Researcher: The target is a NodB homology domain-containing protein from Micrococcales.

Target sequence: MVAQRDAVLGATEAVWTDRLELTLQQRRELGRAQGVDCTVDRCVALTFDDGPGADTERLLKTLAEKHVTATFFLVGTNVEKRPDVVRDTAAGGHLLANHTWDHPQLTTLDDDEVRAELERTQEAITEASGETPTFLRPPYGDVDDRVRSVATRTGLQVILWNLDTLDWKTKDAAETRRRAVEGARPGSVVLMHDIHATTVDAVPGIIDDLRAEGYTLVTVDLLAP

Starting minibinder sequence: QILSKEEMKELFRKDPEGLREYLIERFGPDGQIYFDNVLEQYENNDGEPTDADFNRIAYHLKR

Modelled complex:
């Protein structure tokens, strides 16, 4: 793996390409060069599915002001509608990831259809941002060994979550904040959906509360197995 | 009974209240939540329905 030197010296397009090939040990070394070691730090990853949406730019502003980077699992049809927001998401240092083209249940599709959902989305994200994702979150968390095999052949590792805010259902900023903060443990991967204004409203308080409890907020690549 | 994704898209276009009533009939109060989410995204996407919005409903109809 040749990427470690570039990652230590700072983020570039070469660093993003090289992260595709990083081992777990190299990801830990990248985090330590950035002052983070999730084997000792209490790391939590904030993740946002389904974007970009109407409130995503406001979210990006909050994250920049709070000096937080997060992970965005993007839907291809929304990337196509808001490519400038995708570019700005990458420019803010956030991790871009694949959430399929139009949010189908992947296990109901044949291999060629799964591949098309993933590749079309990869192409759109790469065109908008110059960066090619290495993580996939299947819609609904719906995945089996066949879908994982197709994802692997397209260069994607599946990432689910372990803390569900239910933000899409409650649409209540205070409840989203409460669930994210009270449920958090070191290693939490928090599921949220930035297509809802109430979710974006909740984020400043989530960040402040998690930091007050001693958590370090990271992109999901530092927590992936 | 169970409407397809395309039948729901057509019903939404011609009679959004009809879709709301259908979803409430199928899911009770949760149907209103699903409809509100469809409407939110439709409005945020310049009034253009997308397959993603209705794929989400279709997934819940199967469950």
């Amino acid at each position: 793996m040749v990427a470690q030197r570039d990652a230590v010296l700072g983020a570039t397009e070469a660093v993003w390409t090289d992260r595709l090939e990083l081992t777990l040990q190299q990801r830990r070394e990248l985090g330590r060069a950035q002052g983070v070691d999730c084997t000792v730090d209490r790391c939590v990853a904030l993740t946002f599915d389904d974007g970009p949406g109407a409130d995503t730019e406001r979210l990006l502003k909050t994250l920049a002001e709070k000096h937080v980077t997060a992970t965005f699992f993007l839907v291809g049809t929304n990337v196509e509608k808001r490519p400038d927001v995708v570019r700005d998401t990458a420019a803010g240092g956030h991790l871009l990831a694949n959430h399929t083209w139009d949010h189908p249940q992947l296990t109901t599709l044949d291999d060629d259809e799964v591949r098309a959902e993933l590749e079309r989305t990869q192409e759109a994200i790469t065109e908008a941002s110059g960066e090619t994702p290495t993580f996939l979150r299947p819609p609904y968390g719906d995945v089996d060994d066949r879908v994982r095999s197709v994802a692997t052949r397209t260069g994607l590792q599946v990432i689910l979550w372990n803390l569900d805010t239910l933000d899409w259902k409650t649409k209540d900023a205070a409840e989203t904040r409460r669930r994210a903060v009270e449920g958090a443990r070191p290693g939490s991967v928090v599921l949220m959906h930035d297509i809802h204004a109430t979710t974006v409203d909740a984020v400043p308080g989530i960040i402040d509360d998690l930091r007050a409890e001693g958590y370090t907020l990271v992109t999901v690549d530092l927590l992936a197995p | 009974q169970i409407l397809s994704k395309e039948e729901m898209k057509e019903l939404f276009r011609k009679d959004p209240e009809g879709l709301r009533e259908y979803l409430i009939e199928r899911f009770g109060p949760d149907g209103q939540i699903y409809f509100d989410n469809v409407l939110e995204q439709y409005e945020n996407n310049d009034g253009e329905p997308t397959d993603a919005d209705f794929n989400r409903i279709a997934y819940h109809l199967k469950r």

Modeller: The structures and binding effects discussed here may be plausible, but all are computed, not measured.

Researcher: The first candidate is p.Tyr59Ile. In the binder's fourth helix, Tyr59 rests against the target's Gln105 and Tyr140. What's this substitution likely to do to binding?

Modeller: Likely diminish it greatly, so the starting design stays the parent. No reliable bound arrangement emerges, leaving the new contacts unknown. A short, branched isoleucine probably cannot cover the surface that the broad aromatic ring does.

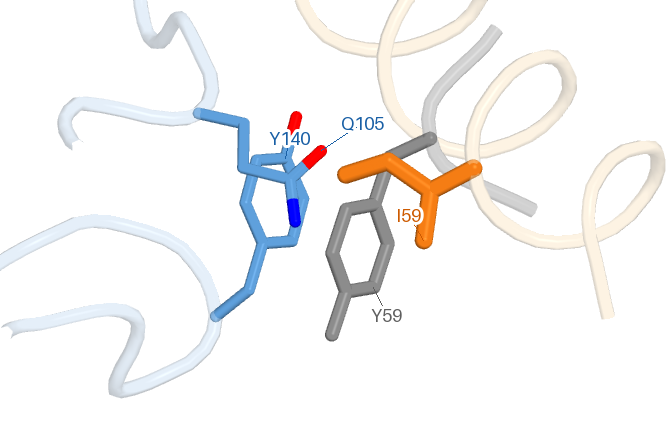
Binder p.Tyr59Ile beside target Gln105 and Tyr140, with the old side chain gray, the new one orange and target residues blue. Dashes in these pictures mark polar contacts in a single prediction; a bond that most other predictions lack is treated as absent in the text.

Researcher: The binder's Asp51, also in the fourth helix, sits close to the target's Asp102. Tell me what p.Asp51Asn does to affinity.

Modeller: It raises predicted affinity, and this candidate becomes the parent. Asn51 settles against Asp102. Neighbouring carboxylates repel each other, so a neutral amide of similar size probably removes that penalty while preserving the fit.

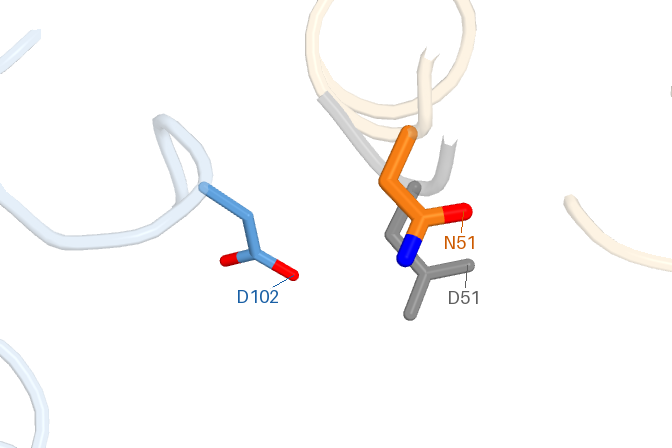
Binder p.Asp51Asn beside target Asp102.

Researcher: Glu40, in the binder's third helix, forms a salt bridge with target Lys171 and lies against His196, with which it shares a hydrogen bond. Is p.Glu40Trp expected to be affinity-enhancing or affinity-reducing?

Modeller: Expected to be strongly reducing. The candidate cannot be placed on the target with confidence. Tryptophan has no charge to pair with the lysine, and its bulk may be hard to accommodate at this polar site.

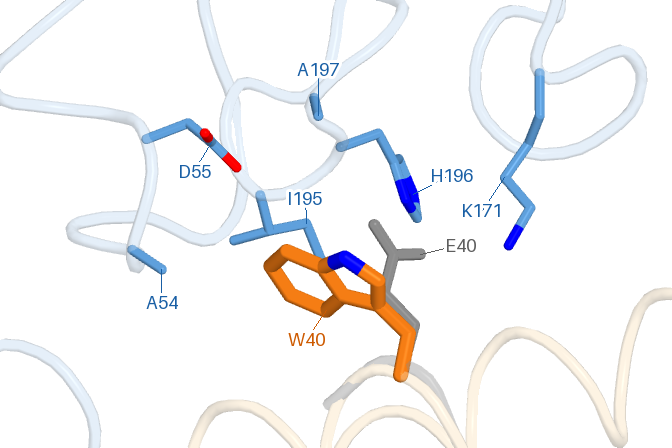
Binder p.Glu40Trp overlaid on the parent's pose, near target Lys171, Ile195 and His196.

Researcher: Binder Asn55, in the fourth helix, touches target His103 and hydrogen-bonds to the backbone of Asp102, while its own backbone bonds to Tyr140. Binder Tyr59 still meets Gln105 and Tyr140. Would p.Asn55Arg + p.Tyr59Leu outcompete the parent for the target?

Modeller: No, it is predicted to lose by a wide margin, with no dependable picture of the complex. Arginine may be too long for asparagine's backbone bond, and leucine lacks tyrosine's flat ring. Because they change together, I cannot apportion the loss.

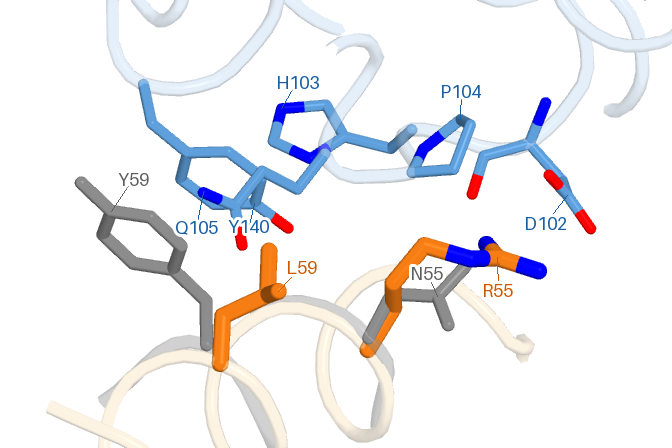
Binder p.Asn55Arg + p.Tyr59Leu overlaid on the parent's pose, near target Asp102, His103, Pro104, Gln105 and Tyr140.

Researcher: Lys62, near the end of the binder's fourth helix, has no lasting contact with the target. What's p.Lys62Ser likely to do to binding?

Modeller: Likely enhance it, so Ser62 joins Asn51 in the parent. The serine only grazes target Gln105, which hardly explains the gain. Removing a long, charged side chain from the edge of the interface may help the helix settle.

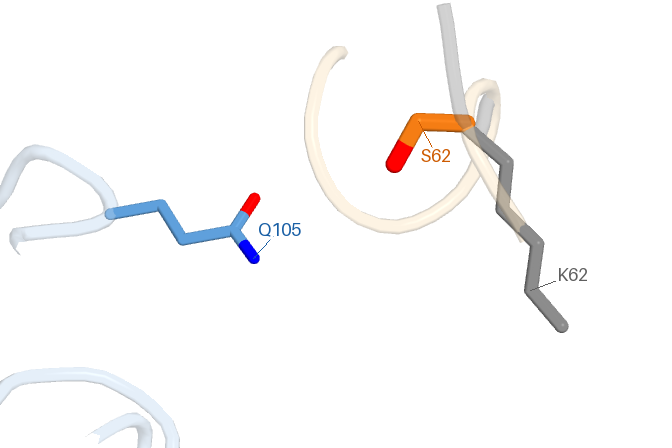
Binder p.Lys62Ser beside target Gln105.

Researcher: In this parent, Asn55 keeps its bonds to target Asp102 and Tyr140 and nestles against His103 and Pro104. Tell me what p.Asn55Gln does to affinity.

Modeller: It lowers predicted affinity. Gln55 retains the contacts with His103, Pro104 and Tyr140 but loses the hydrogen bond to the Asp102 backbone. The amide chemistry is the same, so the extra methylene probably carries it out of position. Hydrogen bonds are sensitive to both distance and angle.

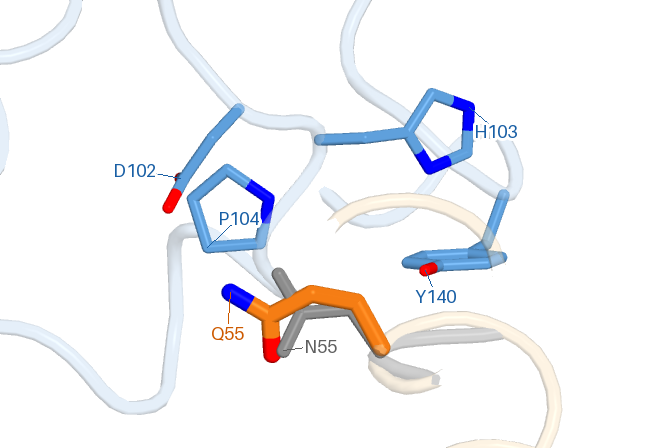
Binder p.Asn55Gln among target Asp102, His103, Pro104 and Tyr140.

Researcher: Asp30, in the binder's third helix, makes a salt bridge with target Lys169. Is p.Asp30Trp expected to enhance or reduce affinity?

Modeller: Expected to reduce it sharply. The binding geometry is too uncertain to assign contacts to Trp30. Losing the charge pair is a likely cause, although the large indole ring could also get in the way.

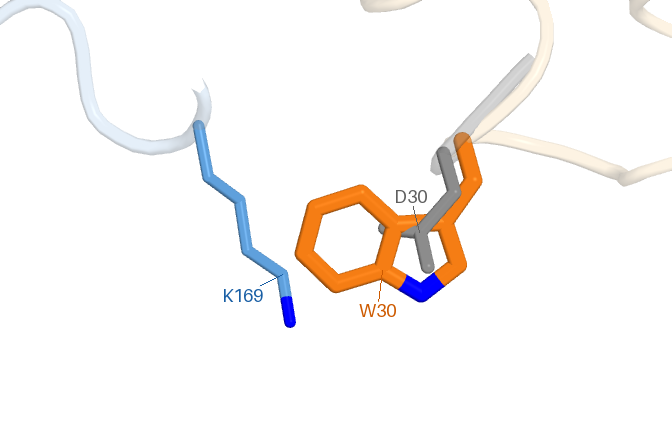
Binder p.Asp30Trp beside target Lys169.

Researcher: One turn along that helix, binder Ile33 leans on the same target lysine. Would the p.Ile33Leu candidate outcompete the parent?

Modeller: No, the prediction is that it would lose. Leu33 touches target Trp168 as well as Lys169, but binder Asn37 loses its hydrogen bond to the Trp168 backbone. Moving the side chain's branch point may shift the local packing enough to cost more than the added contact provides.

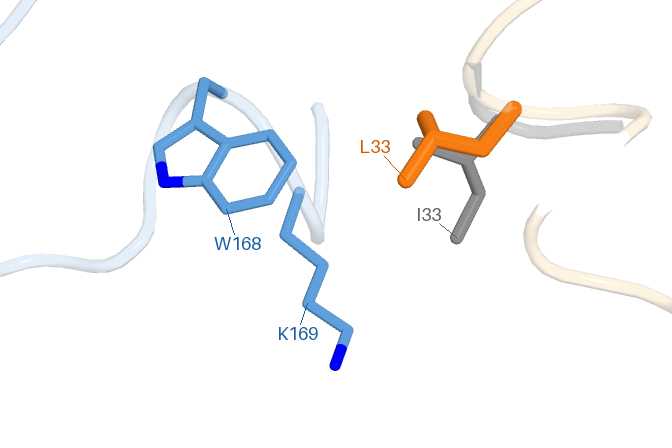
Binder p.Ile33Leu beside target Trp168 and Lys169.

Researcher: Arg56, in the binder's fourth helix, forms a salt bridge with target Asp50, lies along His103 and Tyr140, and bonds to Tyr140 through its own backbone. What's p.Arg56Ser likely to do to binding?

Modeller: Likely diminish it. Ser56 keeps the backbone bond and adds another hydrogen bond to Tyr140, but the salt bridge and packing disappear. The new bond apparently cannot make up for arginine's charge and reach.

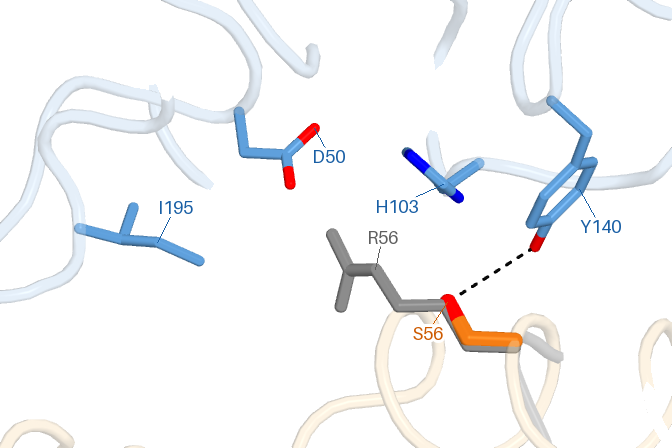
Binder p.Arg56Ser with target Asp50, His103, Tyr140 and Ile195.

Researcher: Asn45, in the loop between the binder's third and fourth helices, rests against target Lys81. Tell me what p.Asn45Asp does to affinity.

Modeller: It leaves predicted affinity about unchanged, so the parent keeps Asn45. Asp45 still touches Lys81 and gains salt bridges with it and target Arg82, while binder Ala52 comes against target Asp102. These contacts bring no clear benefit, perhaps because pairing the charges only just repays the cost of shedding their water.

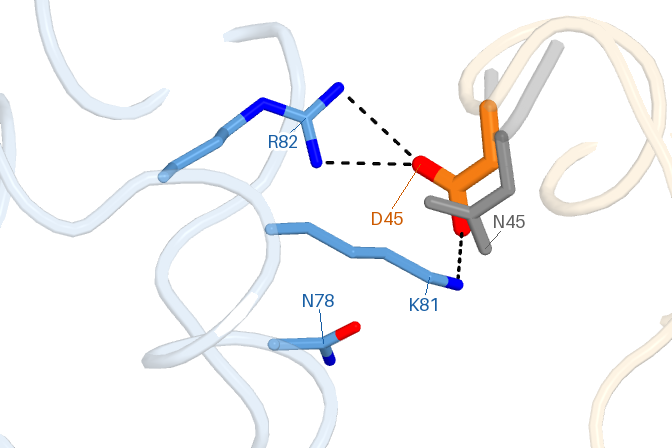
Binder p.Asn45Asp near target Asn78, Lys81 and Arg82.

Researcher: Gln41, in the binder's third helix, sits against target Ile195 and hydrogen-bonds to its backbone. Is p.Gln41Glu expected to be affinity-enhancing or affinity-reducing?

Modeller: Expected to be heavily reducing. Glu41 merely brushes target Asn78 and Ile195. Binder Asn37 also loses its bond to the target's Trp168 backbone, and binder Glu40 its packing against His196. Glutamate cannot donate a hydrogen bond as glutamine can, and losing that anchor may loosen this whole stretch of helix.

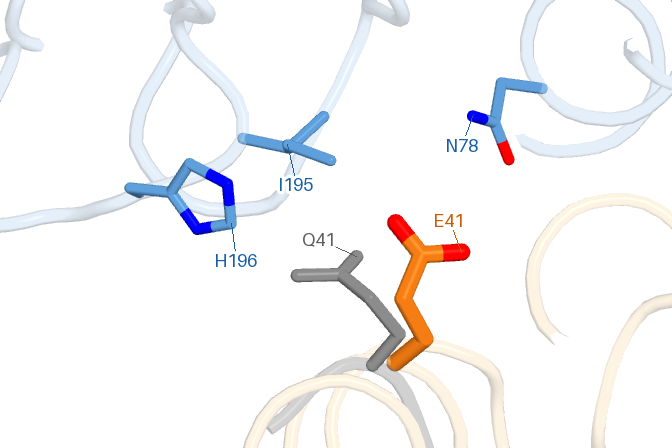
Binder p.Gln41Glu near target Asn78, Ile195 and His196.

Researcher: Binder Glu40 engages target Lys171 and His196, and in the present parent Asn51 both touches and hydrogen-bonds to target Asp102. Would p.Glu40Lys + p.Asn51Glu outcompete the parent?

Modeller: No, it is expected to fall far behind, and no trustworthy placement emerges. Both substitutions could bring like charges together, lysine facing Lys171 and glutamate facing Asp102. That fits the earlier candidates at these positions, but neither effect is isolated here.

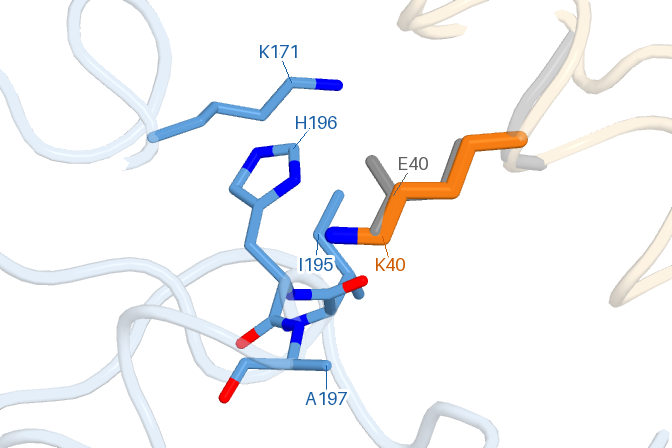
Binder p.Glu40Lys overlaid on the parent's pose, near target Lys171, Ile195, His196 and Ala197.

Researcher: Back to binder Ile33 and its contact with target Lys169. What's p.Ile33Tyr likely to do to binding?

Modeller: Likely diminish it severely. Tyr33 still lies against Lys169, so the contacts do not account for the drop. Taken with the leucine result, it suggests that isoleucine's compact shape matters here.

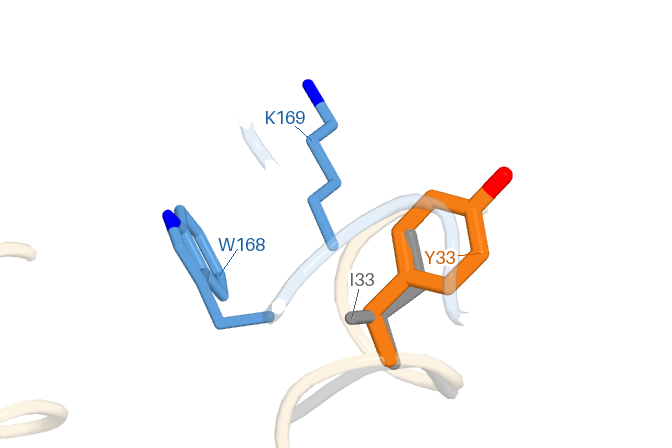
Binder p.Ile33Tyr beside target Trp168 and Lys169.

Researcher: Asp46, in the binder's loop, only skims target Lys81, whereas binder Arg56 engages target Asp50, His103 and Tyr140. Tell me what p.Asp46Glu + p.Arg56Ala does to affinity.

Modeller: The pair lowers computed affinity. Glu46 finds no stable partner. Ala56 still touches Tyr140 and keeps its backbone bond there, but reaches neither Asp50 nor His103. Losing arginine is a plausible cause, given the serine result, though the loop substitution may contribute.

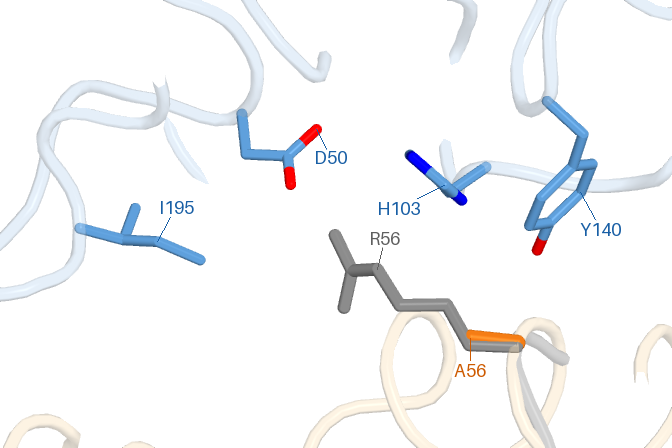
Binder p.Arg56Ala with target Asp50, His103, Tyr140 and Ile195.

Researcher: Binder Asn55 remains tucked against target His103 and Pro104, bonded to Asp102 and Tyr140. Is p.Asn55Phe expected to enhance or reduce affinity?

Modeller: Expected to reduce it greatly, with no convincing bound structure. Phenylalanine's ring cannot supply the hydrogen bond to the Asp102 backbone and may crowd that target loop. Arginine, glutamine and phenylalanine are all larger than asparagine, which suggests a site suited to a short polar group.

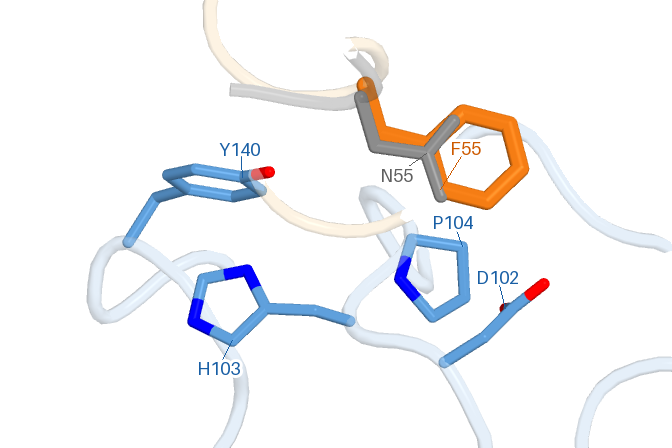
Binder p.Asn55Phe overlaid on the parent's pose, among target Asp102, His103, Pro104 and Tyr140.

Researcher: Pro49 and Thr50 lie in the binder's loop just before the fourth helix, and neither holds a consistent target contact. Would p.Pro49Val + p.Thr50Leu outcompete the parent?

Modeller: Yes, it is predicted to, and both substitutions are carried forward. Val49 still has no regular partner and Leu50 makes only glancing contact with target Lys81, but binder Glu48 gains a salt bridge to that lysine. The pair may reshape the loop so that the glutamate can reach it. Neither substitution can be credited alone.

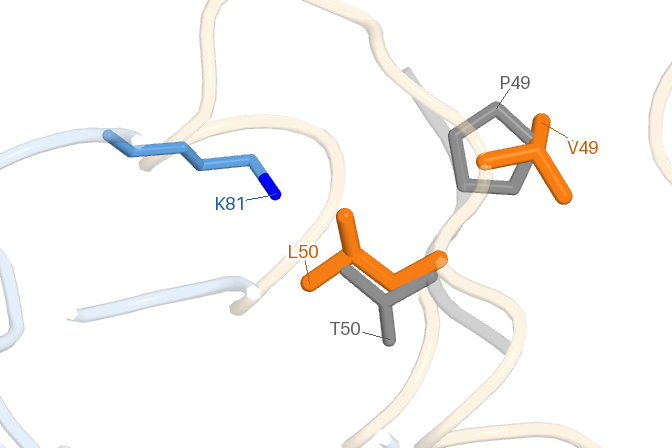
Binder p.Pro49Val + p.Thr50Leu near target Lys81.

Researcher: Which candidate is best overall?

Modeller: The one carrying p.Pro49Val + p.Thr50Leu + p.Asp51Asn + p.Lys62Ser. It is predicted to bind far better than the starting design, and its interface is modelled with confidence.

Its sequence: QILSKEEMKELFRKDPEGLREYLIERFGPDGQIYFDNVLEQYENNDGEVLNADFNRIAYHLSR

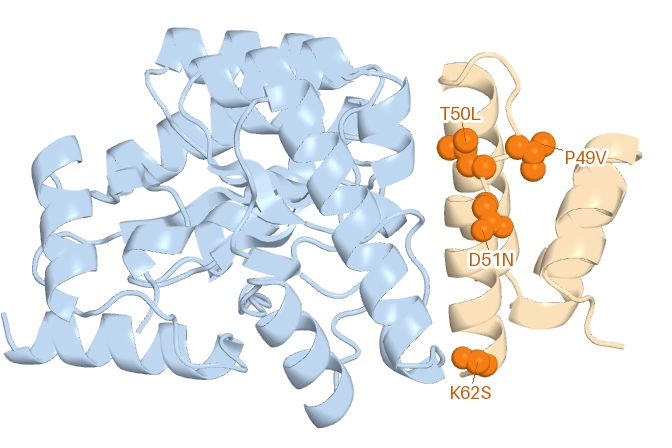
The whole final complex, with the target pale blue, the binder pale orange and side chains that differ from the start as orange spheres.

Researcher: So what does this target want from a binder?

Modeller: The predictions favor two helices with closely matched side chains. On the binder's third helix, they favor acidic residues at 30 and 40, facing target Lys169 and Lys171, isoleucine at 33, and a neutral glutamine at 41 for the Ile195 backbone. Binder Tyr34 and Asn37 also meet target Trp168, though no candidate varies them.

On the fourth helix, they favor a neutral amide at 51 beside target Asp102, a short asparagine at 55 for that residue's backbone, arginine at 56 to reach target Asp50, and an aromatic tyrosine at 59 against Gln105 and Tyr140. Toward the binder's edges, they prefer serine to lysine at 62, and Val49 with Leu50 in a loop that presents Glu48 to target Lys81.

They disfavor like charges facing each other, large rings at 30, 33, 40 or 55, and shortening Arg56. Even conservative substitutions can cost a hydrogen bond to the target's backbone, and extra salt bridges, as at 45, need not improve predicted binding.